Shaping a nanobody against L-2-amino-thiazoline-4-carboxylic acid hydrolase

The target is L-2-amino-thiazoline-4-carboxylic acid hydrolase, a bacterial enzyme. The site considered here spans helices, loops and a strand, and mixes charged side chains with nonpolar ones. Nothing below comes from measurement, as every structure and outcome is computed.

The target sequence is: MIPSDHFVRFYNEVFKFLDSQGDGELEKYYRLISEQQEMHCLELFRSQGLTGMKAYWDRIAYEENCDMTNTVYPDRFELVMHRCPSLSKVLDNDADPFERYCEHCPGWVVPLLRKAGFHCEYDIMDPAVPQCRMIVYLIERR

The binder, a nanobody of 113 residues, starts as: DVQLQASGGGSVQAGGSLRLSCVASQNISKFFSIGWYRQVPGSQRERVALIGVLRTKYAGSVEGRFTISRDNAKNSIYLQMNNLKPEDSAVYYCRAYKGDTYWGQGTQVTVSS

Modelled complex:
């Protein structure tokens, strides 16, 4: 979900606030978000695996008009966000960006995918764009 | 998993300098953030300096005195600490984020007046 400029500024400041409350507070918040997202995608990922992931994120790409490419390979799912719309809005608004802003994406996604039986890796491909990538494998197939 | 090995702590008089090092077991160019935290017994761990995706941030109490840097070829992160004060005494930990949070073993810094 790609928020409006207002919501991006809100996220940016909420994350800063939680970070200021102590080590681990942000991670607790992301874990709660992850648990709430289970109703939307956990069973889809468990029942349809990598194909379910493509279906889920293709829908997000379409609904949010994201420049995102989702590809299923025989042994992995790959998501490339060619220009991150959320981080781009933080940058475009000169909103005193939180240095850990990007951590929120893996913060909720990684625990959920692990619970579904998958290993997830995130990469920053080009921070200036900004461009990132997520790769998902079955746990036993590293 | 990422393993982090911190070193470079020690004792120094106020006004002195120390350089901390942290070596990672994986390619640090792919990390979402890397940085240094410190902890005094009985207190919460506090962020000292962090290199994020967008920018580097320092705690206000160390800005202008401490410099964080990295050497991607050596998978190493550094904290140059100048003009040290007794208040800087703590156990310093390196931290990395790549899908999860990883902590190094602490290295003690002691600044005597």
């Amino acid at each position: 979900m790609i928020p409006s400029d207002h919501f991006v500024r809100f996220y940016n400041e909420v994350f800063k606030f939680l970070d200021s409350q102590g080590d681990g507070e942000l991670e607790k918040y992301y874990r709660l978000i992850s648990e709430q997202q289970e109703m939307h995608c956990l069973e889809l990922f468990r029942s349809q695996g990598l194909t379910g992931m493509k279906a889920y994120w293709d829908r997000i790409a379409y609904e949010e008009n994201c420049d995102m490419t989702n590809t299923v390979y025989p042994d992995r799912f790959e998501l490339v966000m060619h220009r991150c719309p959320s981080l781009s809005k933080v940058l475009d608004n000169d909103a005193d960006p939180f240095e850990r802003y990007c951590e929120h994406c893996p913060g909720w996604v990684v625990p959920l995918l692990r619970k579904a039986g998958f290993h997830c890796e995130y990469d920053i491909m080009d921070p200036a764009v900004p461009q990132c990538r997520m790769i998902v494998y079955l746990i036993e197939r590293r | 998993d990422v393993q982090l090995q911190a070193s470079g702590g020690g004792s120094v008089q106020a006004g002195g300098s120390l350089r901390l090092s942290c070596v990672a077991s994986q390619n640090i160019s792919k990390f979402f953030s890397i940085g240094w935290y410190r902890q005094v017994p009985g207190s919460q761990r506090e962020r000292v300096a962090l290199i994020g995706v967008l920018r580097t941030k320092y705690a206000g109490s160390v800005e202008g005195r401490f410099t964080i840097s990295r050497d991607n070829a050596k998978n190493s992160i550094y904290l140059q600490m100048n003009n040290l004060k007794p208040e800087d005494s703590a156990v310093y930990y390196c931290r990395a984020y790549k899908g999860d949070t990883y902590w190094g073993q602490g290295t003690q810094v002691t600044v005597s007046s």

Residues are numbered sequentially along each chain, without an antibody numbering scheme. Each trial makes its replacements in the current lead, the best binder design so far, and is compared with it.

Relative to the starting design, a binder with Arg55 to Lys probably binds about the same. In the binder's CDR2 loop, the arginine forms a salt bridge with target Asp96 and a hydrogen bond to the backbone of target Pro97. Lysine keeps only the salt bridge, which suggests that a long, positive side chain is enough here. The replacement is not kept.

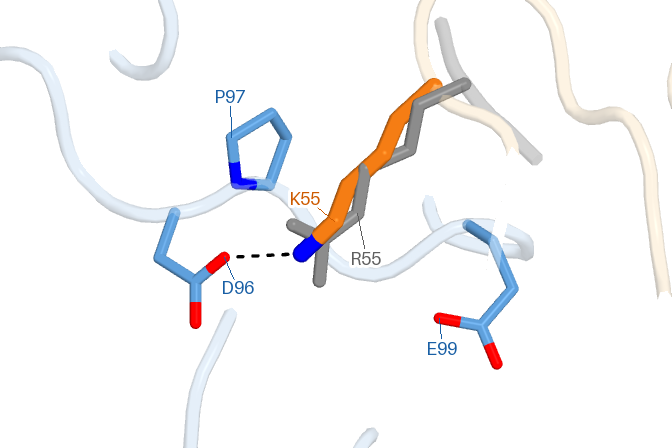
Binder Arg55 to Lys is shown beside target Asp96, Pro97 and Glu99, with the old side chain gray, the new one orange and the target residues blue. Only one of the repeated predictions is pictured each time, with dashes for its possible hydrogen bonds; the discussion ignores those that don't recur across predictions.

Were the binder to take on Leu50 to Phe, the predicted result would be an improvement in binding. Both side chains rest against target Glu99 and Arg100 from CDR2, but the broader ring may cover their aliphatic stems better. Binder Lys57 also gains a salt bridge with target Glu99, although packing is lost elsewhere against target Pro97, Pro106 and Pro127. This design becomes the current lead.

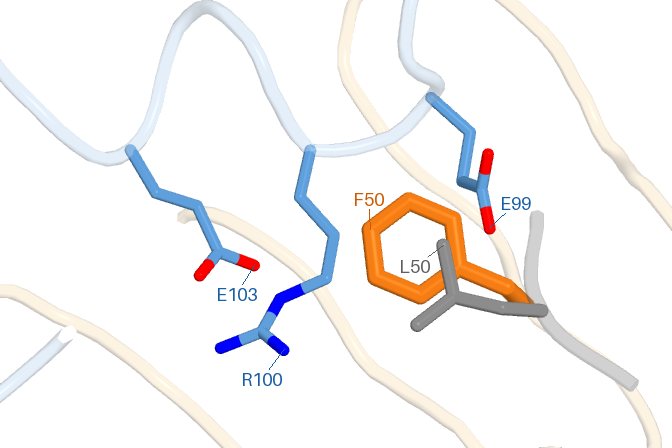
Binder Leu50 to Phe is shown with target Glu99, Arg100 and Glu103.

With Arg55 to Asn, predicted binding moves downward. In the current lead the arginine hydrogen-bonds to the backbone of target Pro97, whereas asparagine only grazes target Glu99. Since lysine is tolerated, the likely cost is lost reach, lost charge or both. Arg55 stays.

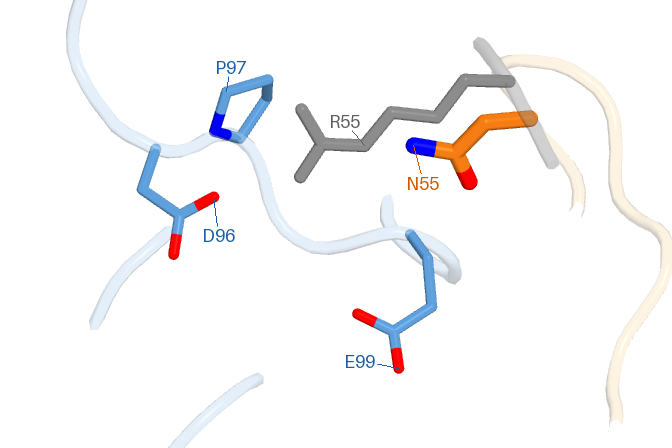
Binder Arg55 to Asn is shown with target Asp96, Pro97 and Glu99.

For the Phe32 to Asn variant, the computed affinity declines. The CDR1 phenylalanine lies across target Cys102, Glu103, Pro106, Tyr122 and Ile124, while asparagine retains just a faint contact with Ile124. A small polar group seems unable to cover this largely nonpolar patch, and Phe32 is retained.

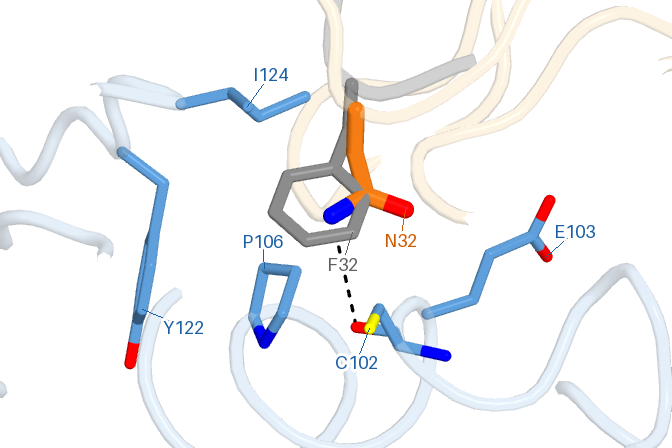
Binder Phe32 to Asn is shown with target Cys102, Glu103, Pro106, Tyr122 and Ile124.

Relative to the current lead, a design combining Lys30 to Arg and Lys98 to Thr is predicted to bind better. In CDR1, Lys30 forms a salt bridge with target Glu121. Arginine keeps it, packs against that residue and adds a bridge to target Asp123, despite approaching the like charge of target Arg133. In CDR3, residue 98 only brushes target Pro106 and Val110 in either form. The contacts change more at position 30, but neither replacement is tested alone. Both are carried forward.

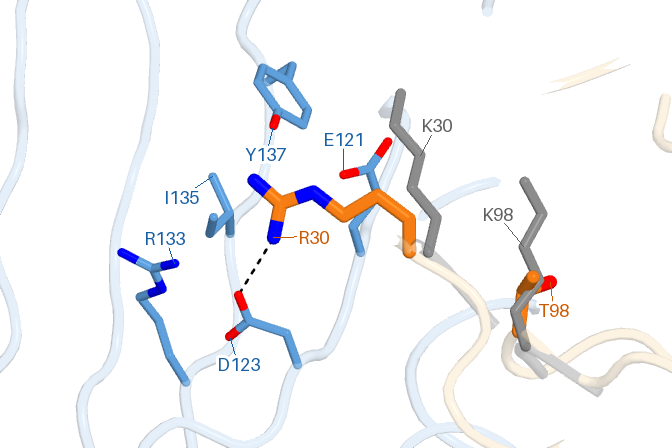
Binder Lys30 to Arg and Lys98 to Thr are shown with target Glu121, Asp123 and Arg133.

Were the binder to adopt Gly99 to Leu, a large loss of binding would be expected. This CDR3 glycine sits lightly against target Pro106, Gly107 and Val110. Leucine gains packing against target Val110 and Tyr122, but binder Tyr97 loses its hydrogen bond to the backbone of target Gly107. A side chain here may displace the loop or disfavor a bend that glycine permits. Gly99 stays.

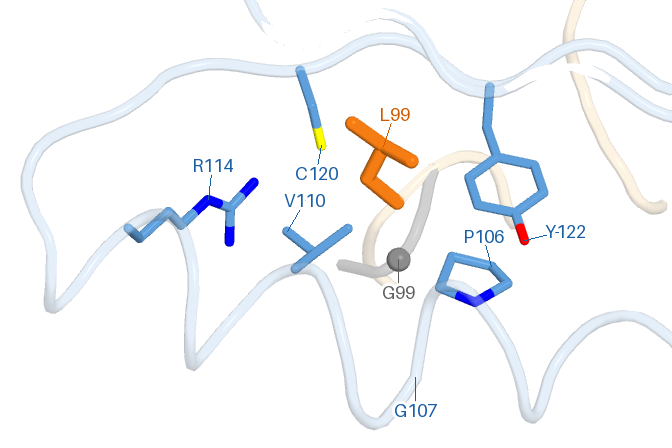
Binder Gly99 to Leu is shown with target Pro106, Gly107, Val110 and Tyr122.

Pairing Leu54 to Glu with Thr101 to Ile sends predicted binding sharply downward. In CDR2, leucine lies against target Leu91 and Pro97, while glutamate meets target Leu87 and hydrogen-bonds to the backbone of target Cys102. In CDR3, isoleucine still touches target Glu27 but cannot supply threonine's hydrogen bond to it. A charge among nonpolar neighbors and a lost polar partner could each be costly. Neither replacement is kept.

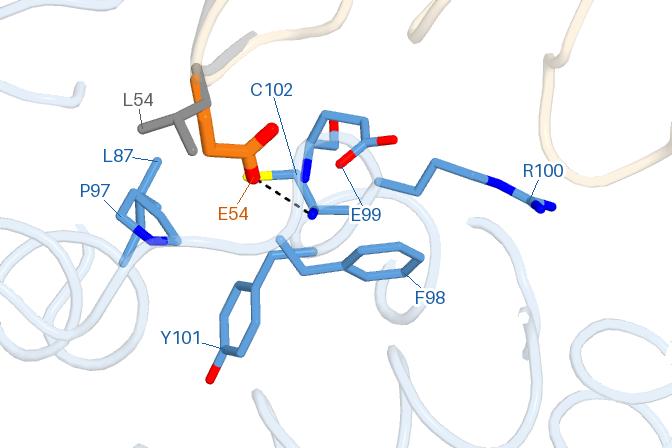
Binder Leu54 to Glu is shown with target Leu87, Pro97 and Cys102.

For the Tyr97 to Ile variant, the modelled affinity declines steeply. The CDR3 tyrosine leans on target Glu103 and hydrogen-bonds to the backbone of target Glu103 and Gly107. Isoleucine keeps only the packing. Binder Arg95 also loses its salt bridge with target Glu103, and binder Thr101 its hydrogen bond to target Glu27, so the tyrosine may help seat the whole loop. The current lead is unchanged.

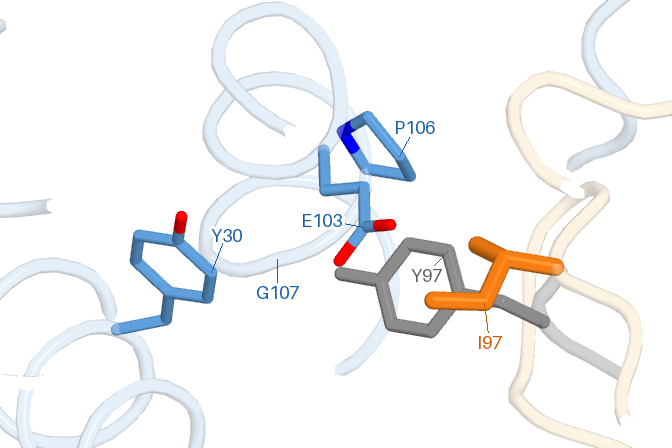
Binder Tyr97 to Ile is shown with target Tyr30, Glu103, Pro106 and Gly107.

Compared with the current lead, a design with Leu54 to Val and Tyr97 to Phe is expected to bind better. Valine stays on target Pro97 and exchanges target Leu91 for Leu87 and Glu99. Phenylalanine gives up the tyrosine's hydrogen bonds but packs against target Tyr30 and Pro106 as well as Glu103, and binder Arg55 regains its salt bridge with target Asp96. The credit cannot be divided, though the contrast with isoleucine suggests that the ring at 97 matters more than the hydroxyl. Both replacements enter the current lead.

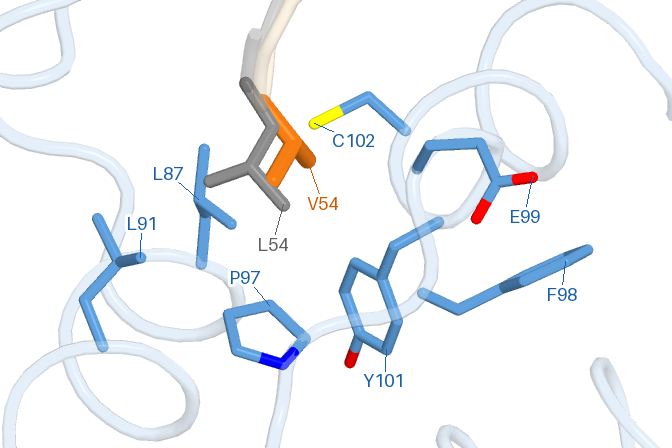
Binder Leu54 to Val is shown with target Leu87, Leu91, Pro97 and Glu99.

Were the binder to take on Arg30 to Ser, Phe97 to Leu and Asp100 to Tyr together, the predicted result would be a large loss of binding. Serine touches target Asp123 but forfeits the salt bridge with target Glu121. Leucine keeps target Glu103 and Pro106 but no longer reaches target Tyr30. In CDR3, Tyr100 trades a salt bridge with target Arg114 for packing against it and target Val110. The lost charge pairs and the lost ring may all contribute, and the set is discarded.

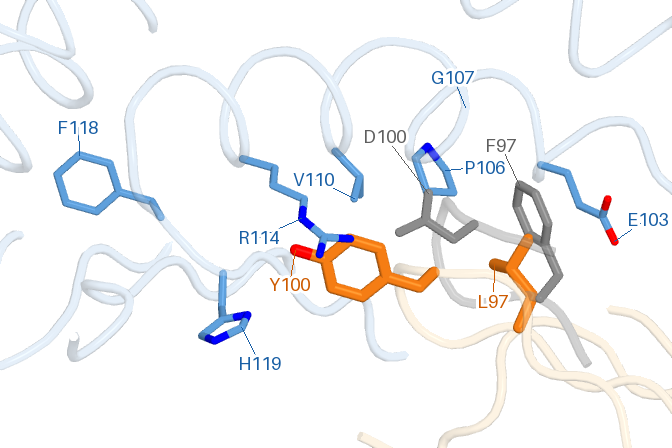
Binder Phe97 to Leu and Asp100 to Tyr are shown with target Glu103, Pro106, Val110 and Arg114.

With Asp100 to Glu, predicted binding shows no clear movement. Either acid forms a salt bridge with target Arg114, whose flexible side chain can presumably accommodate the difference in length. The current lead keeps Asp100.

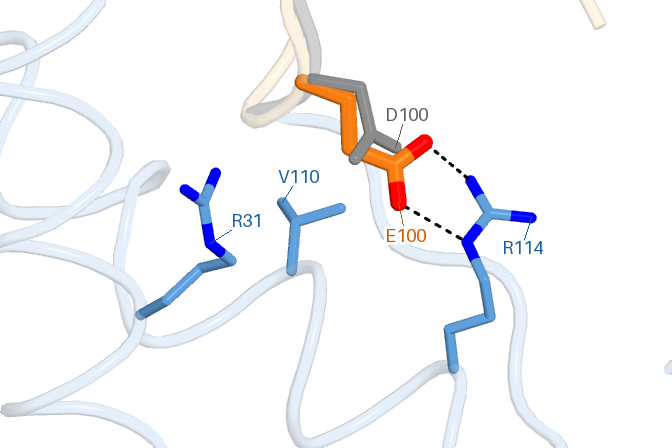
Binder Asp100 to Glu is shown with target Arg31, Val110 and Arg114.

For the Val54 to Ala variant, the computed affinity holds roughly steady. Valine's packing against target Leu87, Pro97 and Glu99 fades to glancing contacts, while binder Arg55 settles against target Glu99. Bulk at position 54 appears to contribute little. The replacement is not adopted.

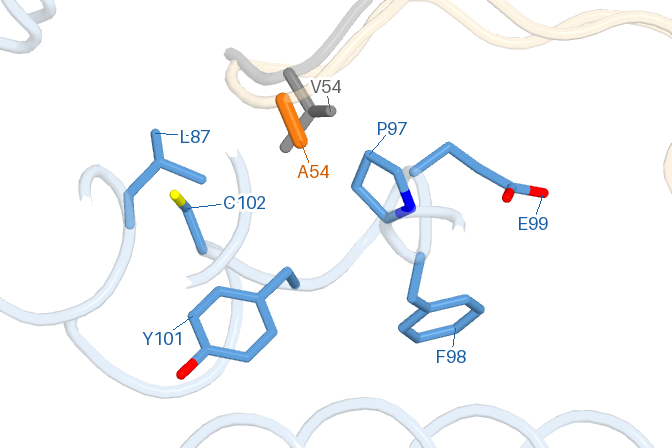
Binder Val54 to Ala is shown with target Leu87, Pro97 and Glu99.

Relative to the current lead, the Gly99 to Lys variant is predicted to bind worse. Where glycine hardly meets the target, lysine forms a salt bridge with target Glu121, hydrogen-bonds to the backbone of target Cys120 and lies against target Tyr122. Binder Phe32, however, loses its packing against target Glu103 and Pro106. As with leucine, new contacts at 99 seem to come at the expense of established ones nearby. Glycine is retained.

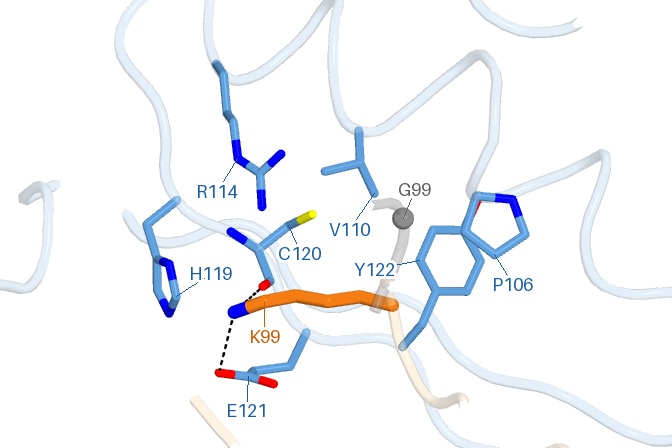
Binder Gly99 to Lys is shown with target Cys120, Glu121 and Tyr122.

Were the binder to combine Arg30 to Lys, Val54 to Pro and Asp100 to Glu, an improvement in binding would be expected. Positions 30 and 100 keep their salt bridges with target Glu121 and Arg114, respectively. Proline adds target Leu91 to valine's contacts, and the backbone of neighboring binder Val53 gains hydrogen bonds to the backbone of target Glu99 and Cys102. Proline may hold CDR2 in a shape suited to this pairing, although the trial does not isolate it. All three replacements are carried forward.

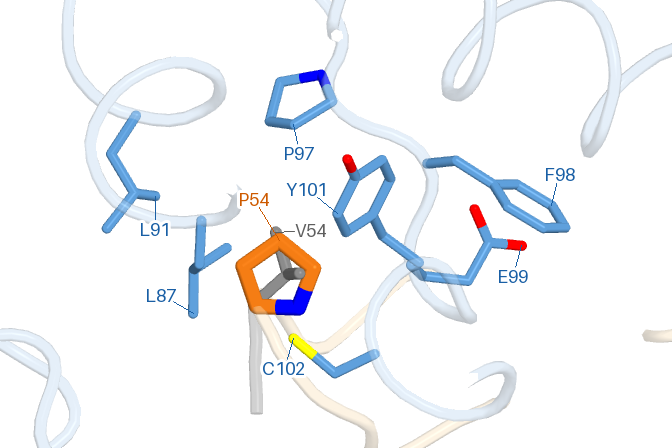
Binder Val54 to Pro is shown with target Leu87, Leu91, Pro97, Glu99 and Cys102.

Changing Pro54 to Met moves predicted binding downward. Methionine touches the same target residues, Leu87, Leu91, Pro97 and Glu99, yet binder Val53 loses its backbone hydrogen bonds to target Glu99 and Cys102, and binder Arg55 its salt bridge with target Asp96. This supports the inference that proline acts through backbone shape. Pro54 stays.

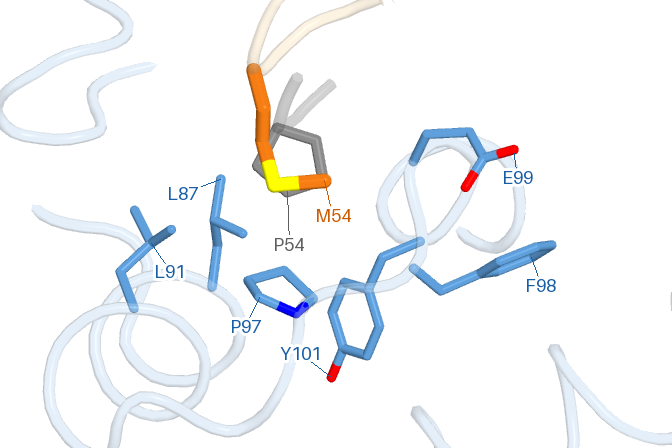
Binder Pro54 to Met is shown with target Leu87, Leu91, Pro97 and Glu99.

For the variant with Lys57 to His and Phe97 to Gly, the modelled affinity falls greatly. In CDR2, histidine still rests on target Glu99 but offers a hydrogen bond in place of lysine's salt bridge. Glycine makes no lasting contact, vacating the ring's place against target Tyr30, Glu103 and Pro106. The missing ring fits the earlier results at 97, though the histidine may share the cost. Neither replacement is kept.

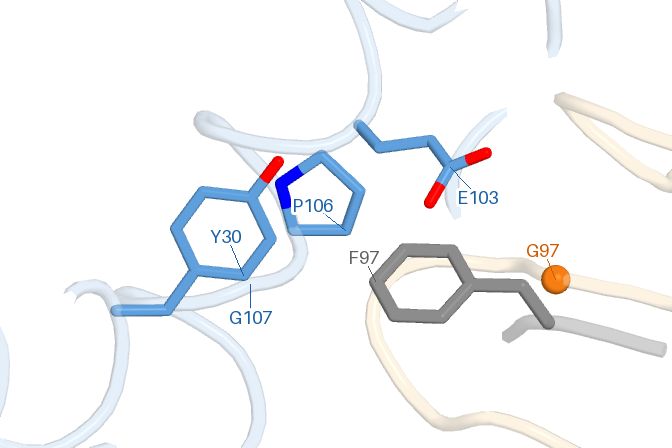
Binder Phe97 to Gly is shown with target Tyr30, Glu103, Pro106 and Gly107.

The best design overall comes from the trial that introduces Pro54, and it is predicted to bind far better than the start, with a confidently modelled interface. Its net replacements are Leu50 to Phe, Leu54 to Pro, Tyr97 to Phe, Lys98 to Thr and Asp100 to Glu, with position 30 back at lysine.

Its sequence is: DVQLQASGGGSVQAGGSLRLSCVASQNISKFFSIGWYRQVPGSQRERVAFIGVPRTKYAGSVEGRFTISRDNAKNSIYLQMNNLKPEDSAVYYCRAFTGETYWGQGTQVTVSS

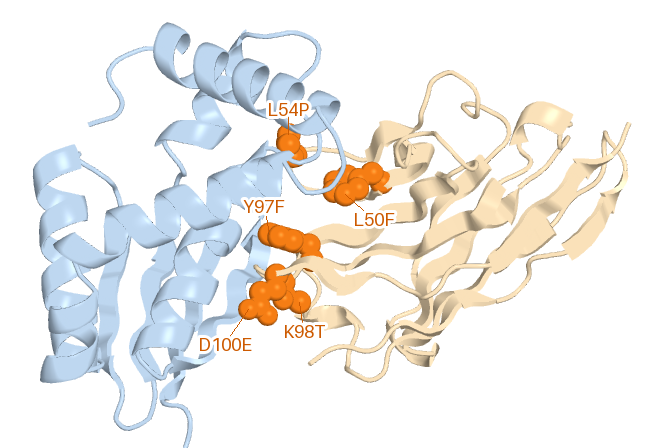
The whole final complex is shown with the target pale blue, the binder pale orange and the side chains that differ from the start as orange spheres.

Against this target, the predictions favor aromatic rings at binder position 32, over the patch around target Pro106, Tyr122 and Ile124, and at 97, against target Tyr30, Glu103 and Pro106. In CDR2 they favor phenylalanine at 50 and proline at 54, where backbone shape seems to count for more than bulk. Around these, the preferred designs match the target's charges, with long positive side chains at binder positions 30, 55 and 57 facing target Glu121, Asp96 and Glu99, and either acid at 100 facing target Arg114. The predictions argue against a short polar residue at 32 or 55, a nonaromatic one at 97 and, less certainly, an acid at 54. They also favor keeping glycine at 99, where both larger side chains tried gain contacts yet lower predicted binding.